Swaps in an antibody Fv modelled against a PTS EIIB type-1 domain

The target was a PTS EIIB type-1 domain-containing protein from the Terrabacteria group.

Target sequence: MRDRALKFIEALGGIDNIEEIEGCITRLRGTVVDAGKVDLKKLKGLGIVGQPILMGKGIQIVVGTYAELIGTAINEIMRGK

Starting Fv, numbered sequentially along each chain: VH: EVQLVESGGGLVKPGGSLKLSCTASGFTFSSYGMSWVRQTPEKRLEWVAFISKDGKIKYYPDTVKGRFTISRDNAENTLYLQMSSLKSEDTAIYYCARGSNGQLAYWGLGTTLTVSS VL: DIQMTQSPSSLSASLGGRVTITCKASQDIFKDLAWYQHKPGKGPRLLIHYASTLQPGIPSRFSGSGSGRDYSFSISNLEPEDVATYYCLQGMDDLSFGAGTKLELK

Backbone model:
Amino acid sequence: MRDRALKFIEALGGIDNIEEIEGCITRLRGTVVDAGKVDLKKLKGLGIVGQPILMGKGIQIVVGTYAELIGTAINEIMRGK
Amino acid sequence: EVQLVESGGGLVKPGGSLKLSCTASGFTFSSYGMSWVRQTPEKRLEWVAFISKDGKIKYYPDTVKGRFTISRDNAENTLYLQMSSLKSEDTAIYYCARGSNGQLAYWGLGTTLTVSS
Amino acid sequence: DIQMTQSPSSLSASLGGRVTITCKASQDIFKDLAWYQHKPGKGPRLLIHYASTLQPGIPSRFSGSGSGRDYSFSISNLEPEDVATYYCLQGMDDLSFGAGTKLELK
């Protein structure tokens, strides 16, 4: 899941653009600093269902069964920074 | 060992209500999300509810949304499914399962709901 | 809504034989596919997750493969205890199961 997590971080605008992120059930949910840095085309290429929801600074992405593992991996990478 | 025991099934008339329970043991119940899945008389398996480990997030398919409510009591290691406005299509064996999605590795033995006039 | 088309609906095979069951998704599910065994009076048993990964304690005569929309599940060296109904499950969005495959021995 670390490799998937790195790709999500890049698509979300890099580590510094992520305020919060958490995996729950099938979804990654969180907030970003600058919504303009989110690369929606790149997100859609990462194995998601439908369109990412981006409302203001809030984001929700359907990623399937492993959402919690991906969210944990993202947070582990962010902590190591 | 992980054990999940469902109870509360029975015979109910259309429009009625029933509450199912699932008692968990052999693991830290408050650390896991929980699901209800049912098997219809036609032998189809259908997901019907999910609840997060702290109880704050709940999901339902459109077929039961507004009629079913999942809940949990982490102090009592018990998962619940409150069902209302029951239809004949809700007749099924109801299983509780630990987790979500493709990681439903532990299931109970099921409890049967029959909705019949 | 992701629909799973499972085939065949039933099959009959000899002890020691091999069977293959398929599931096709209505869209790409990126290997987010599990296989379950279900016997009357018991809860479903998870055999395989992520298309091909065996659960701990599951015999290697069970196998899975596939990607994209197309997935396969096989049992080799069939034993009497393999009589059951088998289901695929996609986990990408609101869970949906295949319709099931009832396996019988000749």

All structures and outcomes described here were computed, and none was measured in an experiment.

Trial 1 changed the starting design by heavy-chain F50V and I57Y in CDR-H2 and Q103P in CDR-H3. The predicted result was stronger binding. The starting design had no reliable placement on the target, whereas now V50 lay against target I25, Y57 against target C24 and R29, and P103 against target Y66. These surfaces plausibly suited nonpolar and ring-shaped side chains, but no single swap could be credited. All three were carried forward.

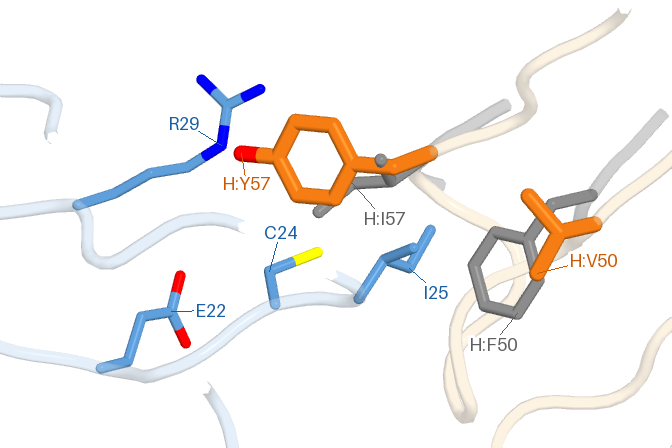
Heavy-chain I57Y and F50V near target E22, C24, I25 and R29, with old side chains in gray, new ones in orange and target residues in blue. These views use one predicted model apiece and draw its polar contacts as dashes; some don't hold up in repeat predictions, and the text doesn't count them.

In trial 2, the variant with heavy-chain I51L and Y57G and light-chain M92S was predicted to lose much of its affinity. Heavy-chain I51 had only grazed target I25, but Y57 had covered target C24 and R29. Light-chain M92, in CDR-L3, had rested on target I48, V49 and V63 while its backbone hydrogen-bonded to that of G64. The variant could not be docked reliably, perhaps because two large packing side chains had been cut back together.

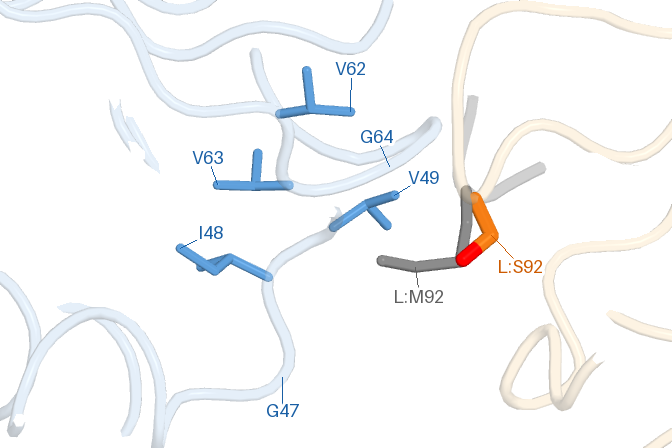
Light-chain M92S near target I48, V49, V63 and G64.

Trial 3 built light-chain M92I from the best design so far. It was modelled as much the weaker binder. No dependable pose remained, although isoleucine is also hydrophobic. The patch at target I48, V49 and V63 therefore seemed to need the reach and flexibility of methionine, which neither branched isoleucine nor small serine offers.

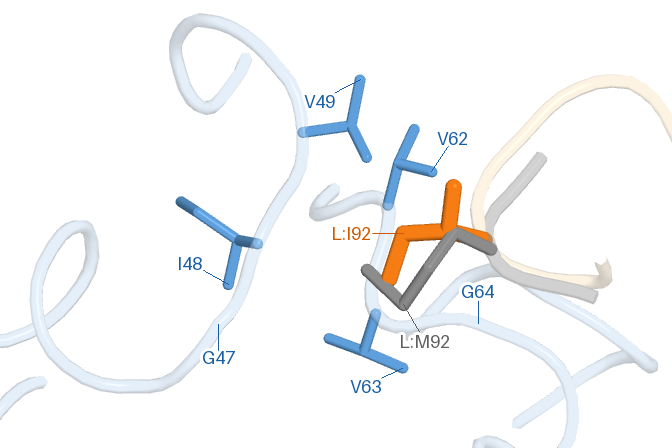
Light-chain M92I near target I48, V49, V63 and G64.

In trial 4, light-chain F30R in CDR-L1 left predicted binding about unchanged. Arginine lay against target G47, as phenylalanine had, and added a hydrogen bond to its backbone. Heavy-chain K56 gained a salt bridge with target E20, but heavy-chain D54 approached the like charge of target E22, and some heavy-chain packing on target C24 and I25 was lost. Gains and losses apparently cancelled, and the swap was not kept.

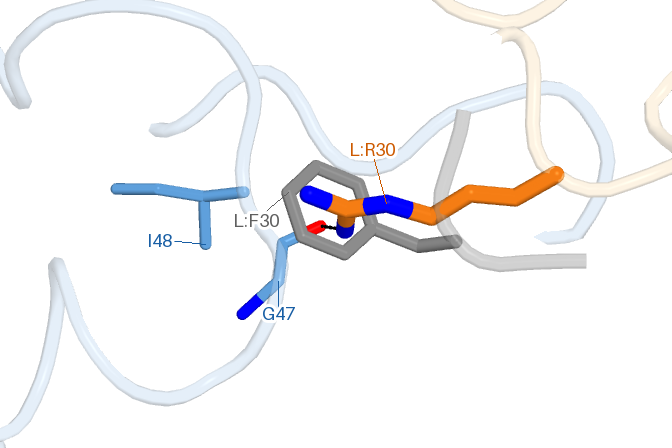
Light-chain F30R near target G47 and I48.

In trial 5, the form with heavy-chain S52G, Y57F and G102R performed far worse in prediction than the best design so far. S52 had touched target I25, Y57 had packed on target C24 and R29, and G102 had skimmed target T65, Y66 and L69. No trustworthy pose was found afterwards. Arginine may have been too bulky at 102, though the lost serine side chain or tyrosine hydroxyl could also have mattered.

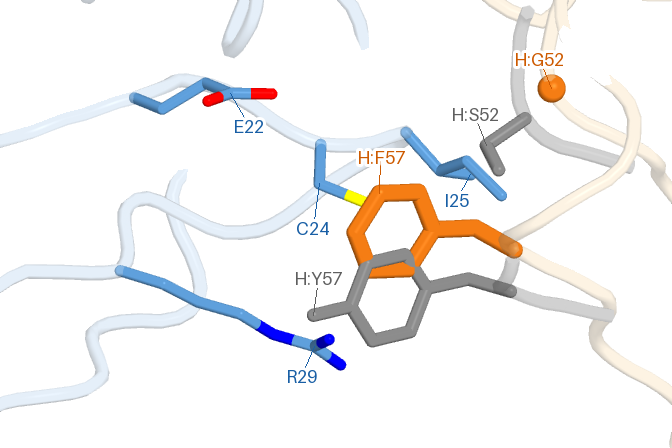
Heavy-chain Y57F and S52G near target E22, C24, I25 and R29.

Trial 6 changed CDR-L3 by light-chain G91R and D93S. What followed was a large predicted impairment. The backbone of G91 had hydrogen-bonded to target T65, and D93 had packed on target V62. The variant had no settled placement. A long, positive side chain may have crowded the close backbone approach, but its effect could not be separated from removal of the aspartate.

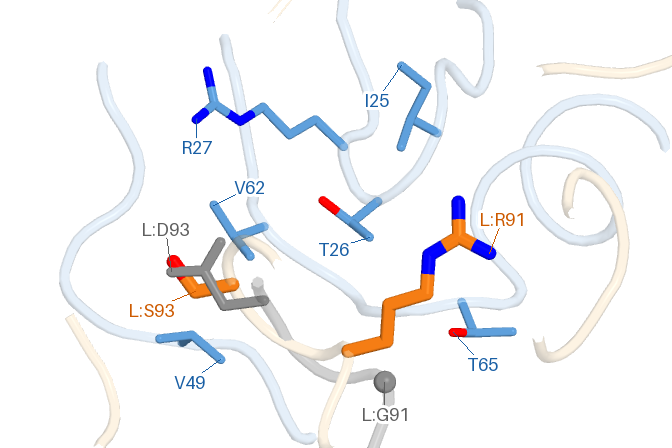
Light-chain G91R and D93S near target R27, V62 and T65.

In trial 7, the variant with heavy-chain Y57I and light-chain G91K and L95F was expected to lose affinity sharply. It too could not be placed with confidence. The swaps removed the ring lying on target C24 and R29 and enlarged both G91, bonded to target T65, and L95, which had brushed the same threonine. Lost packing and crowding were both possible causes.

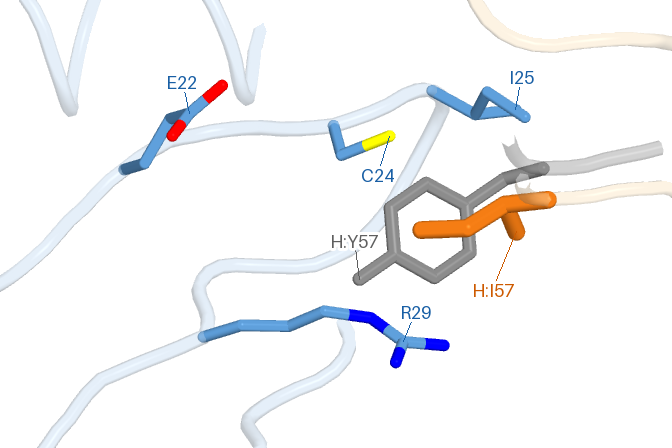
Heavy-chain Y57I near target C24, I25 and R29.

Trial 8 built heavy-chain G33S, in CDR-H1, from the best design so far. It was the stronger binder in the model. Glycine had made no lasting contact, while serine came lightly against target I25 and E68. Such faint contacts explained little, although a small hydroxyl side chain would suit a spot beside a carboxylate. The swap was carried forward.

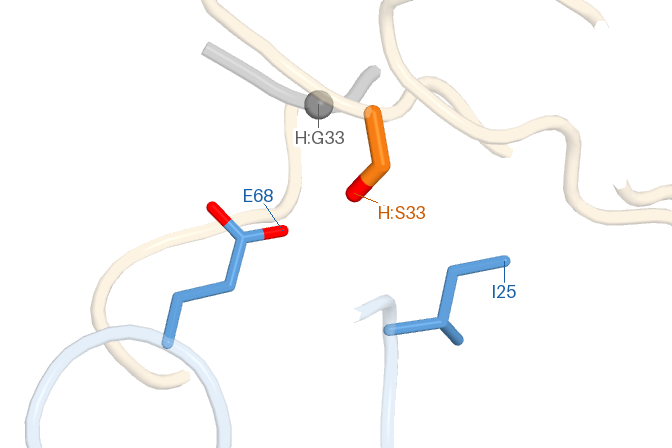
Heavy-chain G33S near target I25 and E68.

In trial 9, heavy-chain Y59D in CDR-H2 made for a binder of about the same predicted strength. Tyrosine had packed on target I25 and R27 and hydrogen-bonded to R29, whereas aspartate held no persistent contact despite the nearby arginines. Heavy-chain Y57 picked up packing on target I25, which may have compensated, although heavy-chain N101 left target L69 and light-chain M92 lost its bond to target G64. The swap was not adopted in this trial.

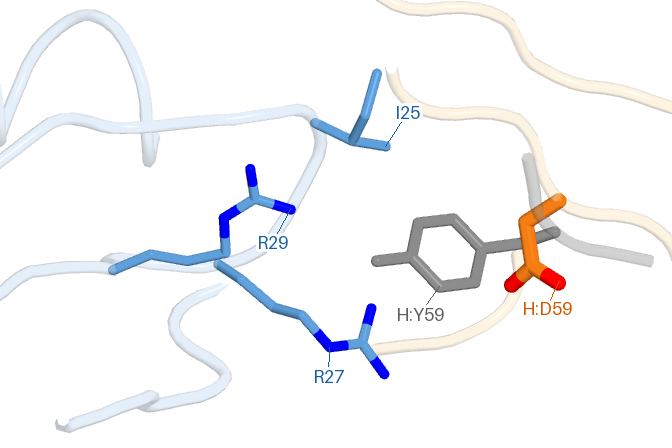
Heavy-chain Y59D near target I25, R27 and R29.

In trial 10, the form with heavy-chain Y59R and light-chain D93P was predicted to perform worse than the best design so far. R59 gave up the tyrosine's contacts with target I25 and R29 and set a positive charge beside target R27. P93 still packed on target V62 and made backbone hydrogen bonds to T26 and R27, but lacked the salt bridge that D93 had by then formed with R27. Both swaps made the binder less complementary to that arginine, a likely reason for the decline.

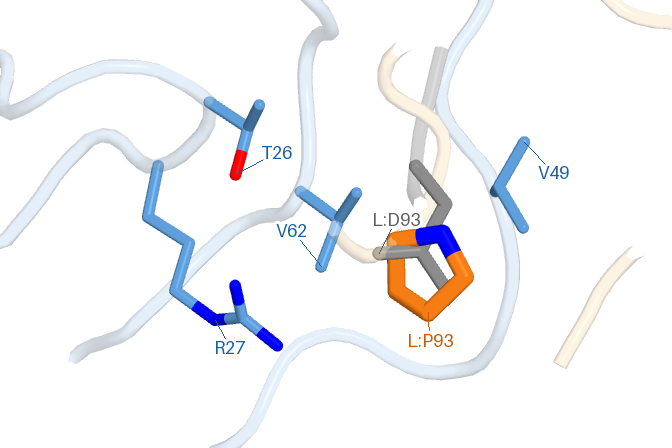
Light-chain D93P near target T26, R27, V49 and V62.

Trial 11 changed CDR-L1 by light-chain D32Y. The computed consequence was a severe loss of binding. Aspartate had hydrogen-bonded to the backbone and side chain of target T65 and lain against Y66. With tyrosine there was no reliable pose, suggesting that a large ring could not replace a compact hydrogen-bond acceptor at this loop.

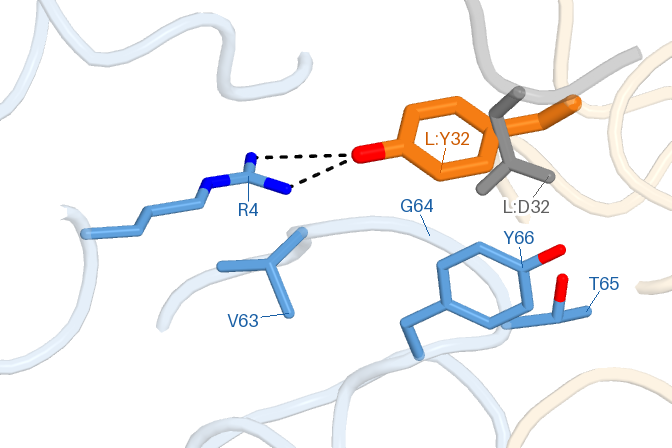
Light-chain D32Y near target G64, T65 and Y66.

In trial 12, the heavy-chain G99P variant was predicted to gain affinity. Neither residue at this CDR-H3 position held a contact with the target, and heavy-chain S100 and N101 lost theirs with target E68 and L69, respectively. The contacts thus did not explain the gain. Proline may have stiffened the loop in a useful shape, and the swap was carried forward.

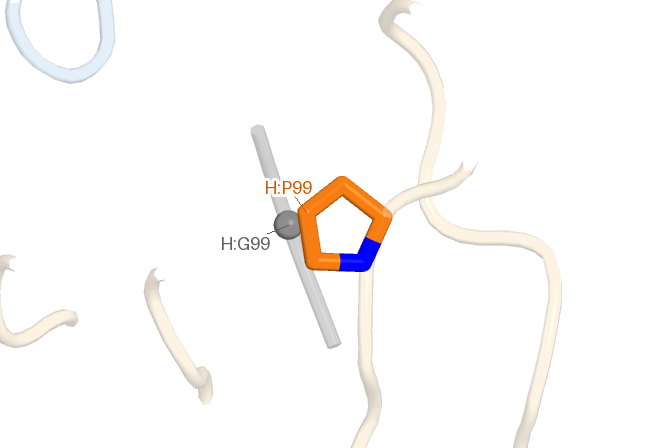
Heavy-chain G99P, with no target residue close enough to be drawn.

Trial 13 built a variant with heavy-chain Y57D and light-chain G91Q. It was modelled as far weaker than the best design so far. D57 stayed against target C24 and replaced packing on R29 with a salt bridge. Q91 kept the backbone pairing with target T65 and packed on it, while light-chain D32 lost a hydrogen bond to that residue. Loss of the aromatic ring or disturbance around T65 may have outweighed the new charge pair.

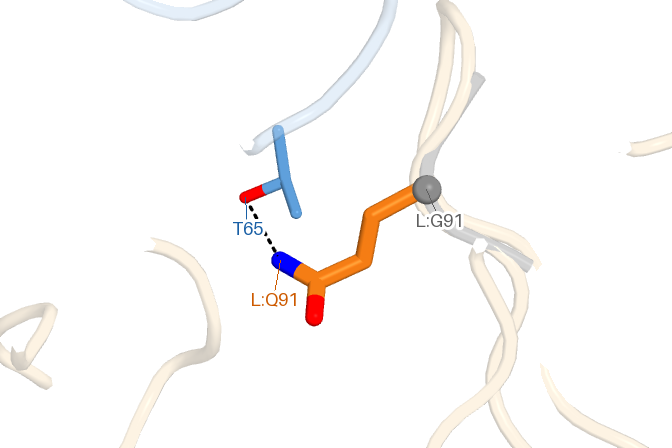
Light-chain G91Q near target T65.

In trial 14, heavy-chain D54S together with Y59D made for a better predicted binder. The pose shifted. S54 hydrogen-bonded to target E22, where aspartate had made no stable contact and would probably have been repelled. D59 traded the tyrosine's packing and hydrogen bond for salt bridges with target R27 and R29. Heavy-chain S33 gained hydrogen bonds to target E68 and heavy-chain V50 reached target C24, while some packing on target C24, G47 and Y66 was lost elsewhere. Y59D alone had been neutral before G99P was present, so its benefit may have depended on the surrounding swaps. Both swaps were carried forward.

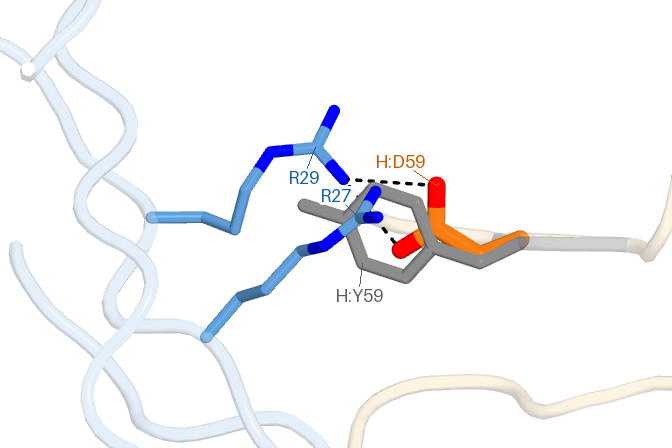
Heavy-chain Y59D near target R27 and R29, with the old binder laid onto the new pose.

In trial 15, the light-chain G91D form performed on a par with the best design so far in prediction. Aspartate preserved the backbone pairing with target T65 and added side-chain contacts to it, but light-chain D32 lost a hydrogen bond to T65 and heavy-chain P103 left target T65 and Y66. Position 91 evidently tolerated a short acidic side chain, although the swap was not kept.

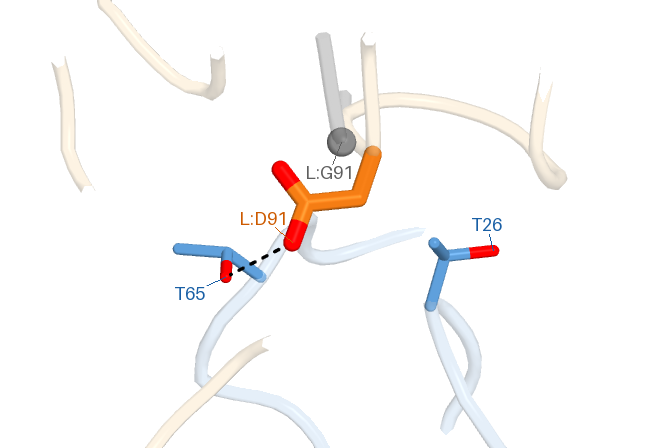
Light-chain G91D near target T26 and T65.

Trial 16 changed the binder by heavy-chain S33K. Predicted binding was impaired. Serine had hydrogen-bonded to target E68 through its side chain and backbone. Lysine formed no salt bridge there and instead bonded to the backbone of target I25. The pose shifted, and heavy-chain S52 lost its hold on target E22. Lysine was probably too long to use the nearby negative charge.

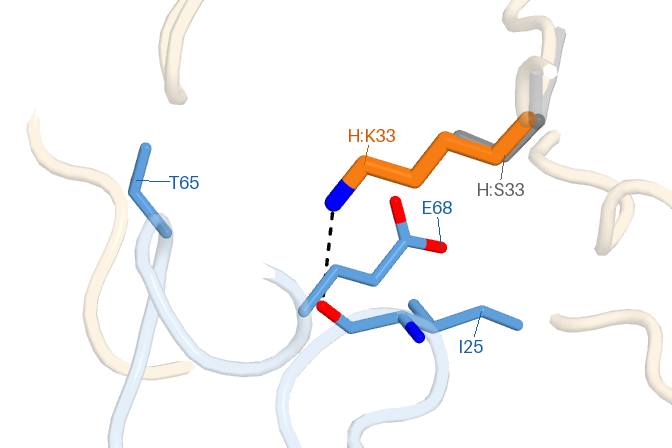
Heavy-chain S33K near target I25, T65 and E68, with the old binder laid onto the new pose.

In trial 17, the light-chain D32N variant was expected to lose affinity. Asparagine retained the hydrogen bond to the backbone of target T65 but not the side-chain bond or the packing, and heavy-chain P103 slipped off target Y66. Because the two residues are similar in size, the carboxylate itself appeared to matter, consistent with the result for tyrosine.

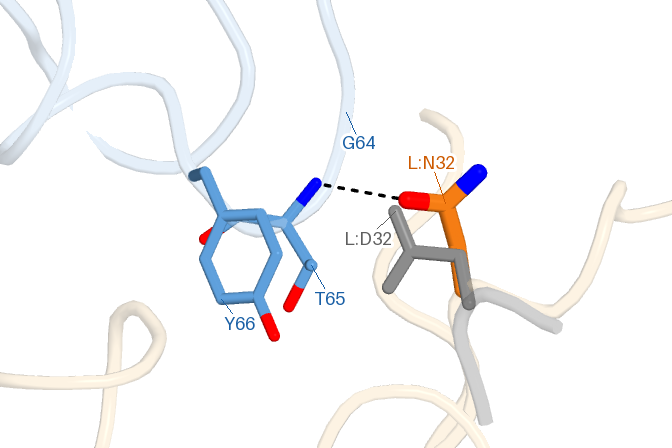
Light-chain D32N near target G64, T65 and Y66.

Trial 18 built heavy-chain Y57I from the best design so far. It was much the weaker binder in the model. Tyrosine had lain across target E22, R29 and G30, whereas isoleucine touched C24 and R29. Heavy-chain D59 lost its salt bridge with target R29, and heavy-chain S33 and S52 lost contacts with target E68 and E22, respectively. The broad ring probably supported these neighboring interactions, in keeping with the poor predictions for every variant that replaced it.

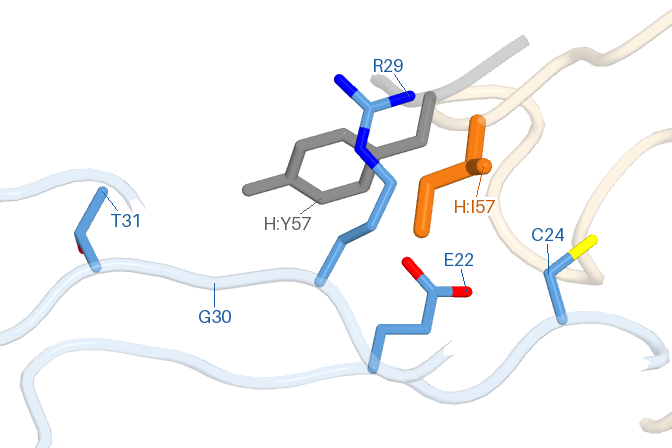
Heavy-chain Y57I near target E22, C24, R29 and G30.

The best design overall came from trial 14 and carried heavy-chain G33S, F50V, D54S, I57Y, Y59D, G99P and Q103P, with the light chain unchanged. It had a confidently modelled interface and was predicted to bind far better than the starting design.

Final sequence: VH: EVQLVESGGGLVKPGGSLKLSCTASGFTFSSYSMSWVRQTPEKRLEWVAVISKSGKYKDYPDTVKGRFTISRDNAENTLYLQMSSLKSEDTAIYYCARPSNGPLAYWGLGTTLTVSS VL: DIQMTQSPSSLSASLGGRVTITCKASQDIFKDLAWYQHKPGKGPRLLIHYASTLQPGIPSRFSGSGSGRDYSFSISNLEPEDVATYYCLQGMDDLSFGAGTKLELK

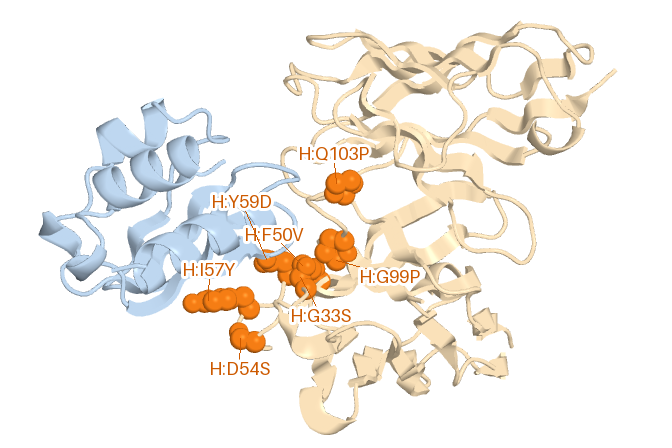
The final complex, with the target in pale blue, the binder in pale orange and side chains that differ from the start as orange spheres.

Against this target, the predictions favored tyrosine at heavy-chain 57 across target E22, R29 and G30, and acidic residues at heavy-chain 59 and light-chain 93 and 94 facing the R27 and R29 patch. The target's glutamates were met by serines at heavy-chain 33 (E68), 52 and 54 (E22), and by heavy-chain K56 (E20). Nonpolar packing came from heavy-chain V50 and light-chain L95 around target I25 and from light-chain M92 on target V49. Target T65 and Y66 were held by light-chain D32, H49, Y50 and the backbone of G91, together with heavy-chain P103, while proline at heavy-chain 99 helped without touching the target.

The predictions argued against isoleucine at heavy-chain 57 or light-chain 92, lysine at heavy-chain 33, and replacing the carboxylate at light-chain 32. Long side chains at light-chain 91 and added positive charge beside target R27 also appeared unfavorable, although those were tested only alongside other swaps.